User: The target is a sulfatase-modifying factor enzyme-like domain-containing protein from Pseudoalteromonas, and the binder is a 90-residue minibinder.

Target sequence: MFDKNDAIAYAEWFSDKTAQTYRLPTEVEWEYAARSGTETEYPWGNETGKNLANCGWCGSEWSNKRTAPVGSFSANAFGLYDTVGNVWEWASSTGNKKDAVVRGGAWNFASSLARASTRLILAPDFRANYIGFRLMSER

Starting binder sequence: QRLREVKAEFRAFRATIENADIELEFFVDENGVPRARITVSDADDPSGSNSLTVEVELGSSAFEVMEVAAELAEEQGANLTITIPAEFLQ

A model of the two together, with the target as the first chain:
């Protein structure tokens, strides 16, 4: 379980280890990637469907139970997995904000909260098994 | 029941504007009672004064209020921001 500061520290460590720049995406970058060129509620359309993502009451094997393995659902049009559900993902905010934002919903949150536009603002030291992150490369 | 009435008020307000933003803020009032504040605002009004705000006392779970706000945002095509302050995390 990683709070936002842990995620930033991991990105810094990984950047040093690989000699490449990695960081948390900004909210704009995260949302752009999650939408993958669509304006619909989800990359696949406006309906939740069944077993299309690991969100609460979404009909996946892991819904309301735990995270799903990577690759259990289809990638979006940009080739990204699990931008809907599974875990909320830390994003960097612009400016000097004390609060931190997570995006994308999680395995125990309903699909209506997993829309690309939903923002959840938490303390940066909050930790839970439904919160993670992904990194982006500057190269 | 109470959230049903809140939804009706927000839907009526939403019909008066073209684009909406929705904010849901959780807080603990001065008496230690957990509450939520839901605001639907006209996204095209730079002053921010064209809005409707309703406060509700929370029962045993914040998830129901989150789902109402998300349902409203989905129906209205609105961006949704939810704020959970540190005092709620204990």
């Amino acid at each position: 379980m990683f709070d936002k500061n842990d995620a930033i520290a991991y990105a810094e460590w990984f950047s040093d280890k690989t000699a490449q720049t990695y960081r948390l995406p900004t909210e704009v970058e995260w949302e752009y990637a999650a939408r993958s060129g669509t304006e619909t509620e989800y990359p696949w359309g406006n309906e939740t469907g069944k077993n299309l993502a690991n969100c609460g009451w979404c009909g996946s094997e892991w819904s309301n139970k735990r995270t799903a393995p990577v690759g259990s659902f289809s990638a979006n049009a940009f080739g990204l997995y699990d931008t809907v559900g599974n875990v909320w993902e830390w994003a960097s905010s612009t400016g000097n904000k004390k609060d931190a934002v997570v995006r994308g919903g999680a395995w125990n949150f309903a699909s209506s909260l997993a829309r690309a536009s939903t923002r959840l603002i938490l303390a940066p030291d909050f930790r839970a098994n439904y919160i993670g992150f992904r990194l982006m490369s500057e190269r | 029941q109470r959230l049903r009435e809140v939804k009706a008020e927000f839907r009526a307000f939403r019909a008066t504007i073209e684009n909406a933003d929705i904010e849901l803020e959780f807080f603990v009032d001065e008496n230690g009672v957990p509450r939520a504040r839901i605001t639907v605002s006209d996204a095209d009004d730079p002053s921010g004064s064209n809005s409707l705000t309703v406060e509700v006392e929370l029962g045993s779970s914040a998830f129901e209020v989150m789902e109402v706000a998300a349902e409203l945002a989905e129906e209205q095509g609105a961006n949704l921001t939810i704020t959970i302050p540190a005092e709620f995390l204990q």

Where does the binder sit?

Reply: Its fourth strand lies along a target strand, with L80, I82 and I84 making backbone hydrogen bonds to target R119 and I121. Its second helix rests against target F109 and L113, and L89, in its tail, meets target F126. All structures and outcomes here are computed rather than measured.

User: Each step modifies the best design so far. What do A73->G and E74->M do?

Reply: Predicted binding is essentially unchanged, so the starting design stays. In the second helix, E74 lies near the similarly charged target E41. Methionine removes that pairing and leans on target S112 and R115. G73 gains a backbone hydrogen bond to target R115 while A78 loses one, so gains and losses may cancel.

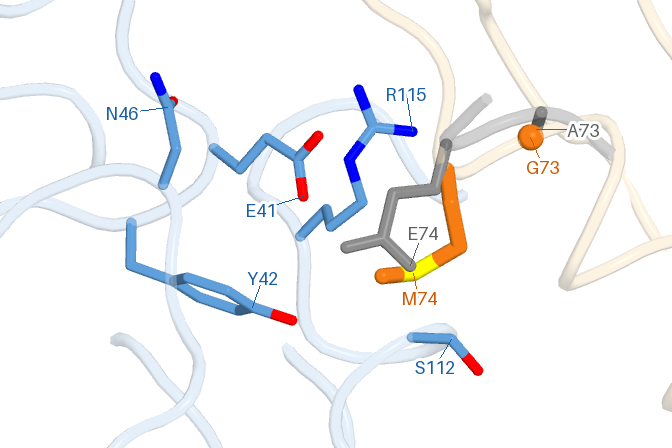
E74->M and A73->G, with old side chains gray, new ones orange, and target residues including E41, S112 and R115 blue. Dashes in these pictures mark polar contacts in a single prediction; the text follows the consensus of the predictions, so the two can differ.

User: What about A70->Y with L89->M?

Reply: Predicted binding is reduced, and neither is kept. A70, in the second helix, sits against target L113, and L89 against target F126. The variant cannot be placed reliably. Tyrosine may be too bulky for the alanine's space, but the two substitutions are not separated.

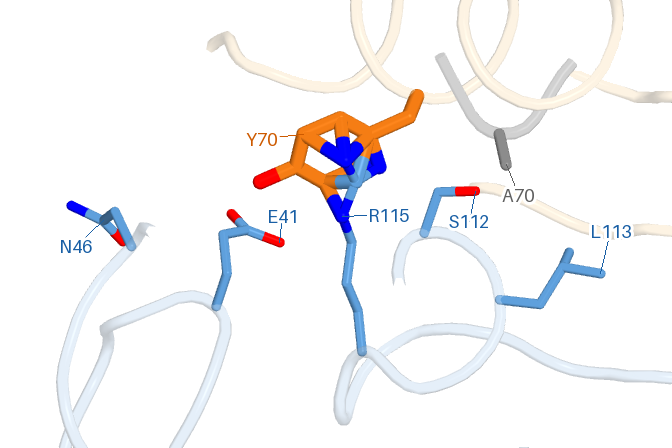
A70->Y with target S112, L113 and R115.

User: And I84->P?

Reply: It is predicted to weaken binding, so isoleucine stays. I84 contacts target L120 and L122 and pairs its backbone with target I121. The new contacts are uncertain, but proline lacks a backbone NH and fits poorly in strands, so it probably disturbs that pairing.

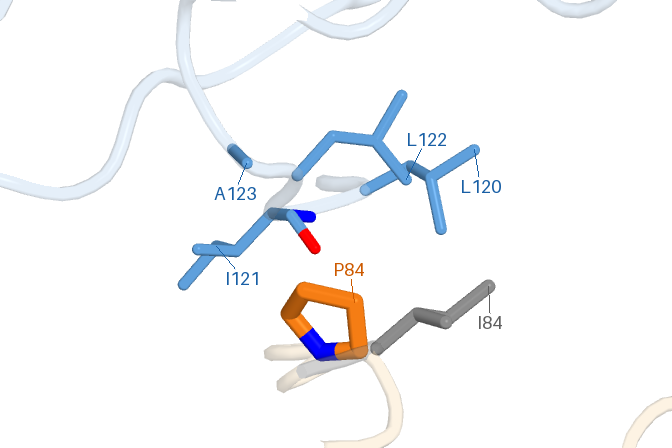
I84->P, laid onto the earlier design's pose, with target L120, I121 and L122.

User: How does L80->Q fare?

Reply: Predicted affinity decreases, and leucine remains. L80 pairs its backbone with target R119. Glutamine could make the same bond, so the loss may reflect a need for a hydrophobic side chain, though there is no dependable structure to confirm it.

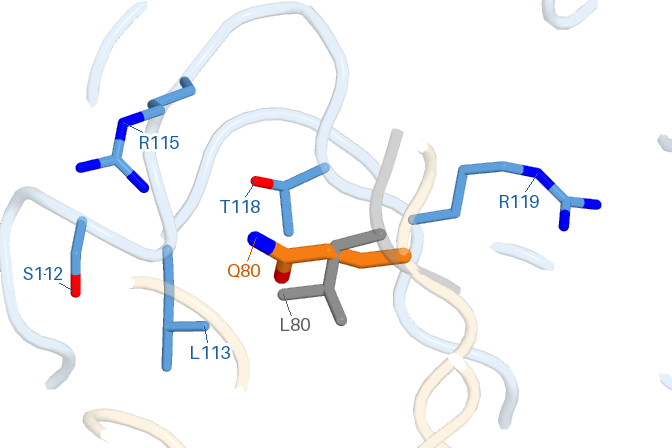
L80->Q with target L113, T118 and R119.

User: What happens with N79->S and I82->L?

Reply: Predicted binding is improved, and both carry forward. Loop residue 79 only grazes target S117 either way, and L82 keeps isoleucine's backbone bonds and its contact with target L120. The differences appear elsewhere: L80 meets target T118, A86 meets target F126, and the backbone hydrogen bond to target R115 passes from A78 to A70. The binder may settle more snugly, though neither substitution can take sole credit.

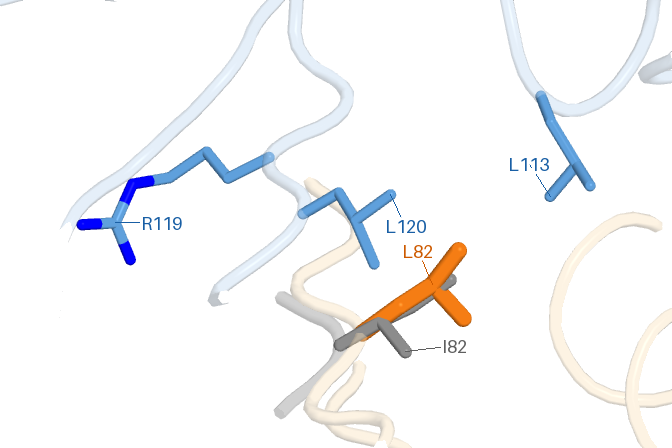
I82->L with target L113, R119 and L120.

User: What about I22->V and F63->Y?

Reply: Predicted affinity increases, making this the best design so far. Position 22 is in the first strand and 63 in the second helix. Neither holds a steady target contact before or after this step, although F63 touches target F109 in the starting design. The contacts do not explain the gain.

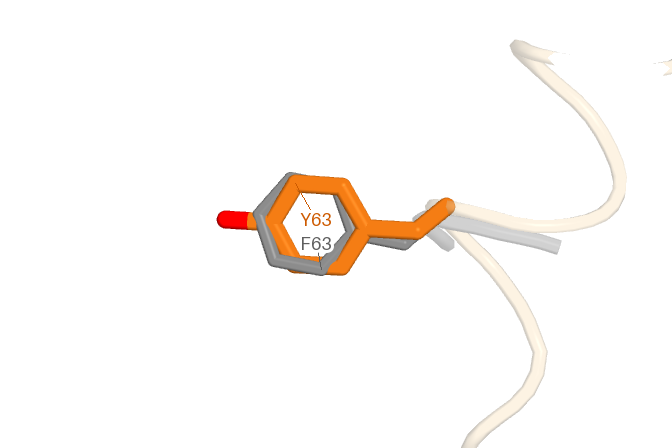
F63->Y, with no target residue near enough to draw.

User: How do A78->V and L80->F do?

Reply: Predicted binding is much weaker, and both are dropped. Loop residue A78 brushes target S117, while L80 lies against target T118 and pairs with target R119. The variant's position is unresolved. Larger side chains may crowd the start of the pairing strand.

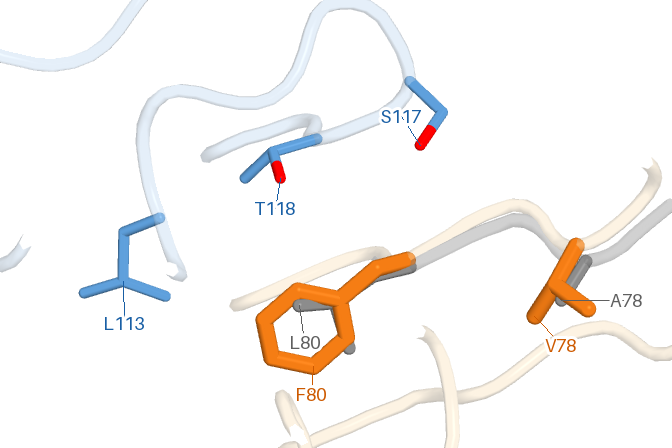
L80->F and A78->V with target L113, S117 and T118.

User: And G59->L alone?

Reply: It is predicted to strengthen binding and is retained. Neither glycine nor leucine at this loop position touches the target consistently. Leucine might make the loop less flexible, but the interface itself offers no explanation.

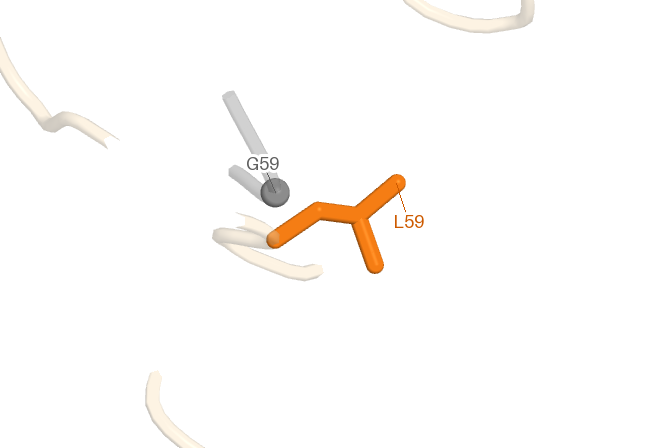
G59->L, with no target residue within drawing range.

User: What comes of T81->P with L82->I?

Reply: Predicted affinity decreases sharply, so the pair is discarded. T81 hydrogen-bonds to target R119 and rests against both it and target I121, and L82 pairs its backbone with the same residues. No trustworthy pose emerges. Since the starting design accommodates I82, the likelier cause is proline interrupting the strand and removing threonine's hydroxyl.

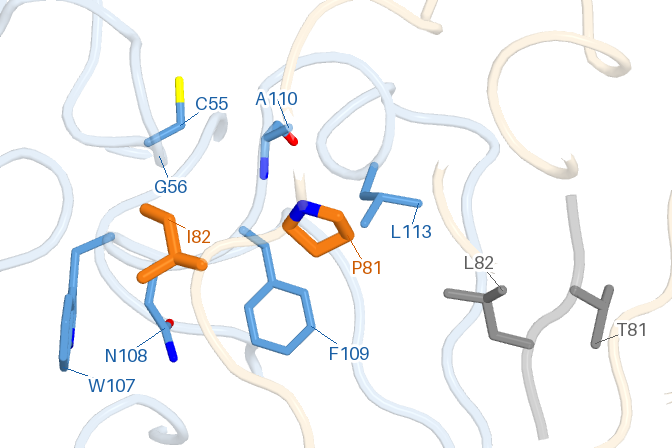
L82->I and T81->P, laid onto the earlier design's pose, with target N108, F109 and L113.

User: What does V54->L do?

Reply: Predicted binding is weaker, so valine stays. This third-strand position has no lasting target contact with either residue, leaving the cause unclear. Valine generally suits strands better than leucine, so the effect may lie in the binder's own fold.

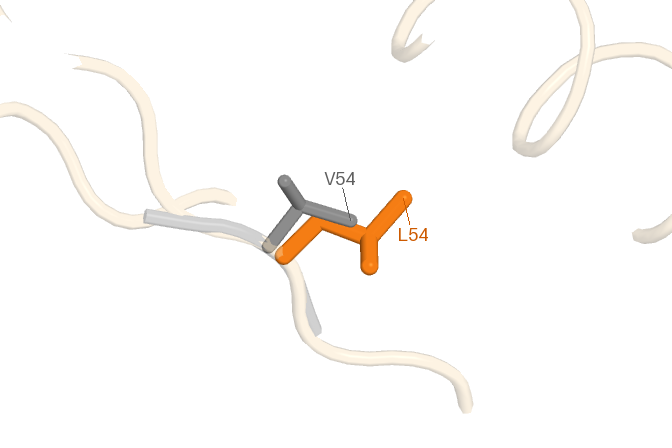
V54->L, with no target residue close enough to show.

User: How about E74->K with L80->F?

Reply: Together they are predicted to diminish binding greatly, and neither is adopted. K74 keeps the contact with target R115 and adds target E41. F80 keeps leucine's contacts and adds target L113. Elsewhere, E67 hydrogen-bonds to target S112 and Q76 reaches target E39. These extra contacts do not account for the loss. Lysine may be repelled by target R115, and F80 is suspect because both variants carrying it fare badly.

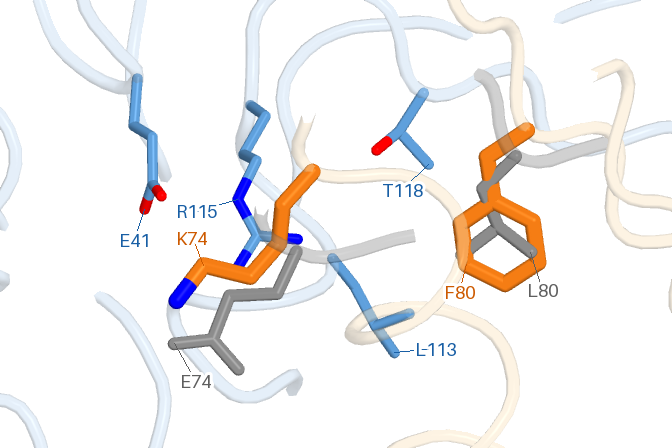
L80->F and E74->K with target E41, L113, R115 and T118.

User: And A70->D with A78->I?

Reply: Predicted binding is greatly reduced, so both alanines remain. A70 nestles against target S112 and makes a backbone hydrogen bond to target R115, while A78 skims target S117. The variant has no reliable placement. Burying a charge at 70 could be costly, as could adding a branched side chain at 78.

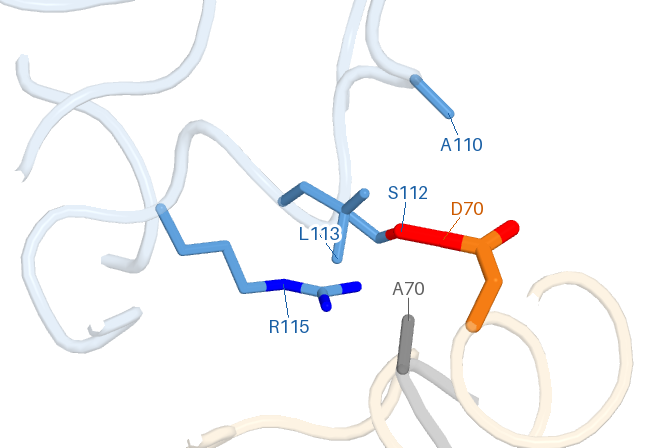
A70->D with target A110, S112, L113 and R115.

User: What about a step combining M66->L, E74->Y, S79->D and L82->A?

Reply: The combination is predicted to weaken binding and is set aside. On the helix, L66 keeps target L113 and adds target F109, while Y74 keeps target R115 and adds target E41. D79 gains a hydrogen bond to target S117. However, A82 loses target L120 despite preserving its backbone bonds, and among other shifts, L80 loses target T118. Poorer hydrophobic packing along the strand may outweigh the additions, though no substitution is isolated.

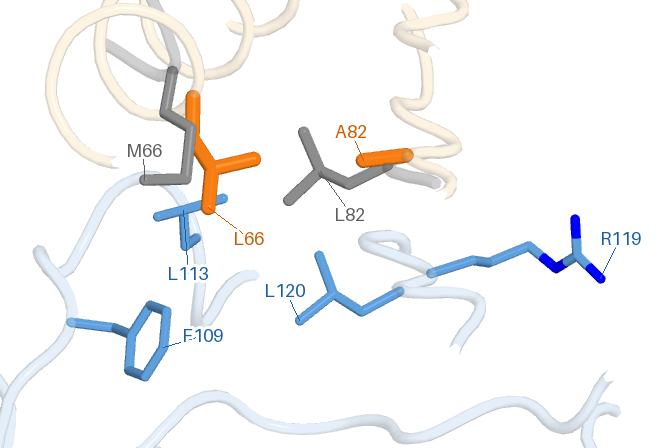
L82->A and M66->L with target F109, L113, R119 and L120.

User: What do A86->V and L89->V do?

Reply: Predicted affinity decreases steeply, and the tail stays as it is. Both original residues touch the ring of target F126. The variant's contacts are unknown, but valine is bulkier than alanine and shorter than leucine, so it might crowd the ring at one position and fall short at the other.

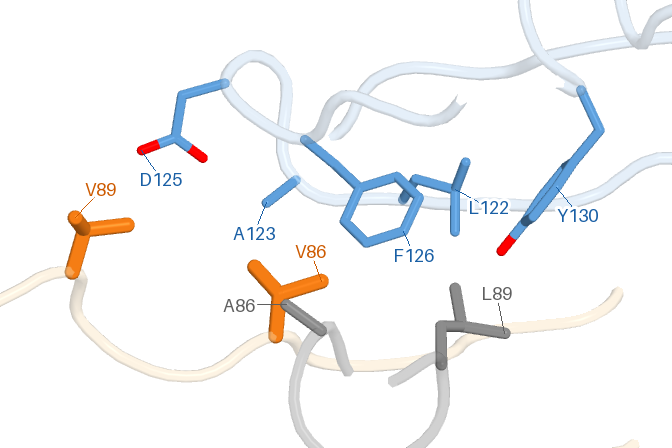
A86->V and L89->V, laid onto the earlier design's pose, with target L122, F126 and Y130.

User: How about E57->D, V68->A, E75->Q and L82->I?

Reply: This set is predicted to boost binding, and all four carry forward. I82 keeps leucine's backbone bonds and its contact with target L120. Loop position 57 and helix position 68 have no steady target contact before or after. On the helix, E75 lightly touches target E41 and Q75 does not, which may ease charge repulsion. Y63 also gains contact with target F109. Which substitution matters most is unresolved.

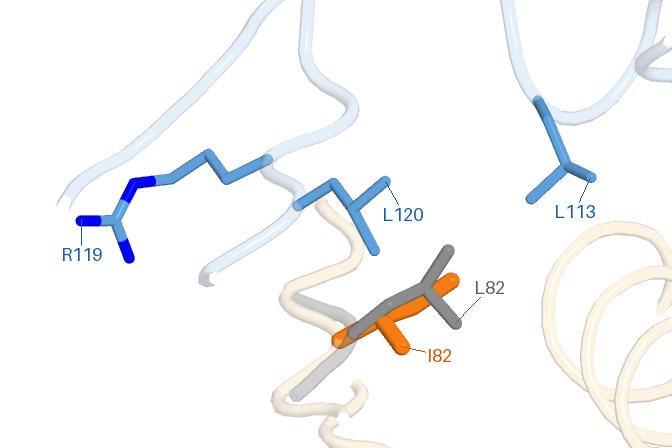
L82->I with target L113, R119 and L120.

User: What happens with Y63->H and S79->M?

Reply: Predicted binding is reduced, so neither is kept. Y63 lies against target F109, whereas H63 meets target W57. Residue 79 trades its faint contact with target S117 for packing against target R119, and L80 gains a backbone bond with target S117. Losing the contact between the tyrosine and phenylalanine rings may cost more than these additions supply, though methionine could also be responsible.

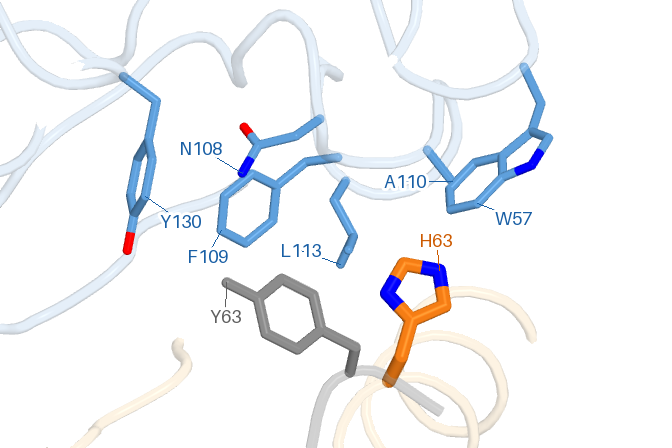
Y63->H with target W57, F109 and L113.

User: And A70->L with E74->R?

Reply: Predicted binding is far weaker, and the best design so far stands. A70 fits against target S112 and L113 and makes a backbone hydrogen bond to target R115, which E74 also touches. The variant cannot be positioned with confidence. Leucine may push the helix away, and arginine would bring a positive charge near target R115.

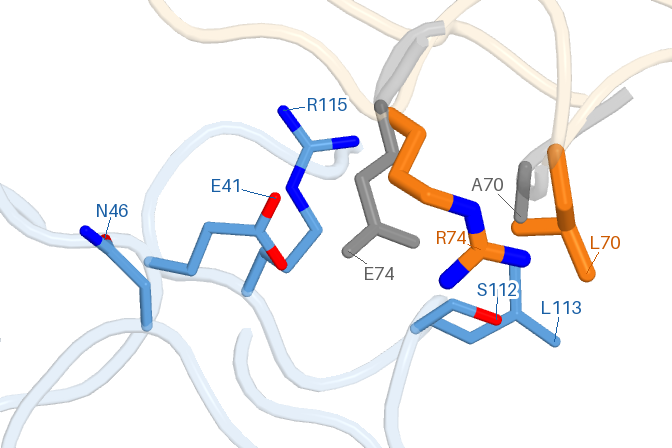
A70->L and E74->R with target E41, S112, L113 and R115.

User: Which design is best overall?

Reply: The best design is: QRLREVKAEFRAFRATIENADVELEFFVDENGVPRARITVSDADDPSGSNSLTVEVDLLSSAYEVMEAAAELAEQQGASLTITIPAEFLQ

It carries I22->V, E57->D, G59->L, F63->Y, V68->A, E75->Q and N79->S, with position 82 back at isoleucine. Its predicted binding is much stronger than the starting design's, and its interface is modelled confidently. Of the substituted residues, only Y63 steadily touches the target, so much of the gain may be indirect.

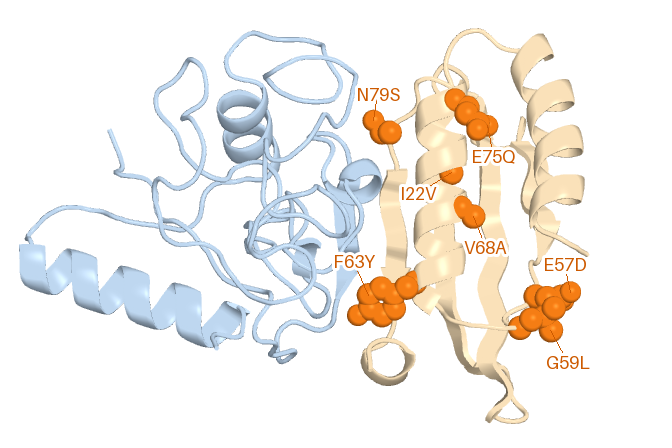
The whole final complex, with the target pale blue, the binder pale orange, and side chains that differ from the start as orange spheres.

User: What does this target want from a binder?

Reply: The predictions favor an unbroken strand from binder position 80 to 84, paired with the backbone of target R119 and I121. It calls for medium-sized aliphatic side chains: leucine at 80 against target T118, isoleucine or leucine at 82 against target L120, and isoleucine at 84 against target L120 and L122. Threonines at 81 and 83 lie against target I121, with T81 hydrogen-bonding to target R119.

On the helix, the favored design puts tyrosine at 63 against target F109, methionine at 66 against target L113, a small alanine at 70 against target S112 and L113, and glutamate at 74 beside target R115. In the tail, it keeps alanine at 86, and leucine at 89 reaches target F126.

The predictions disfavor proline in the pairing strand, glutamine at 80 and leucine at 54. With less certainty, because these substitutions come in combinations, they also argue against bulk or charge at 70, positive charge at 74, branched residues at 78, phenylalanine at 80, alanine at 82, histidine at 63 and valines at 86 and 89.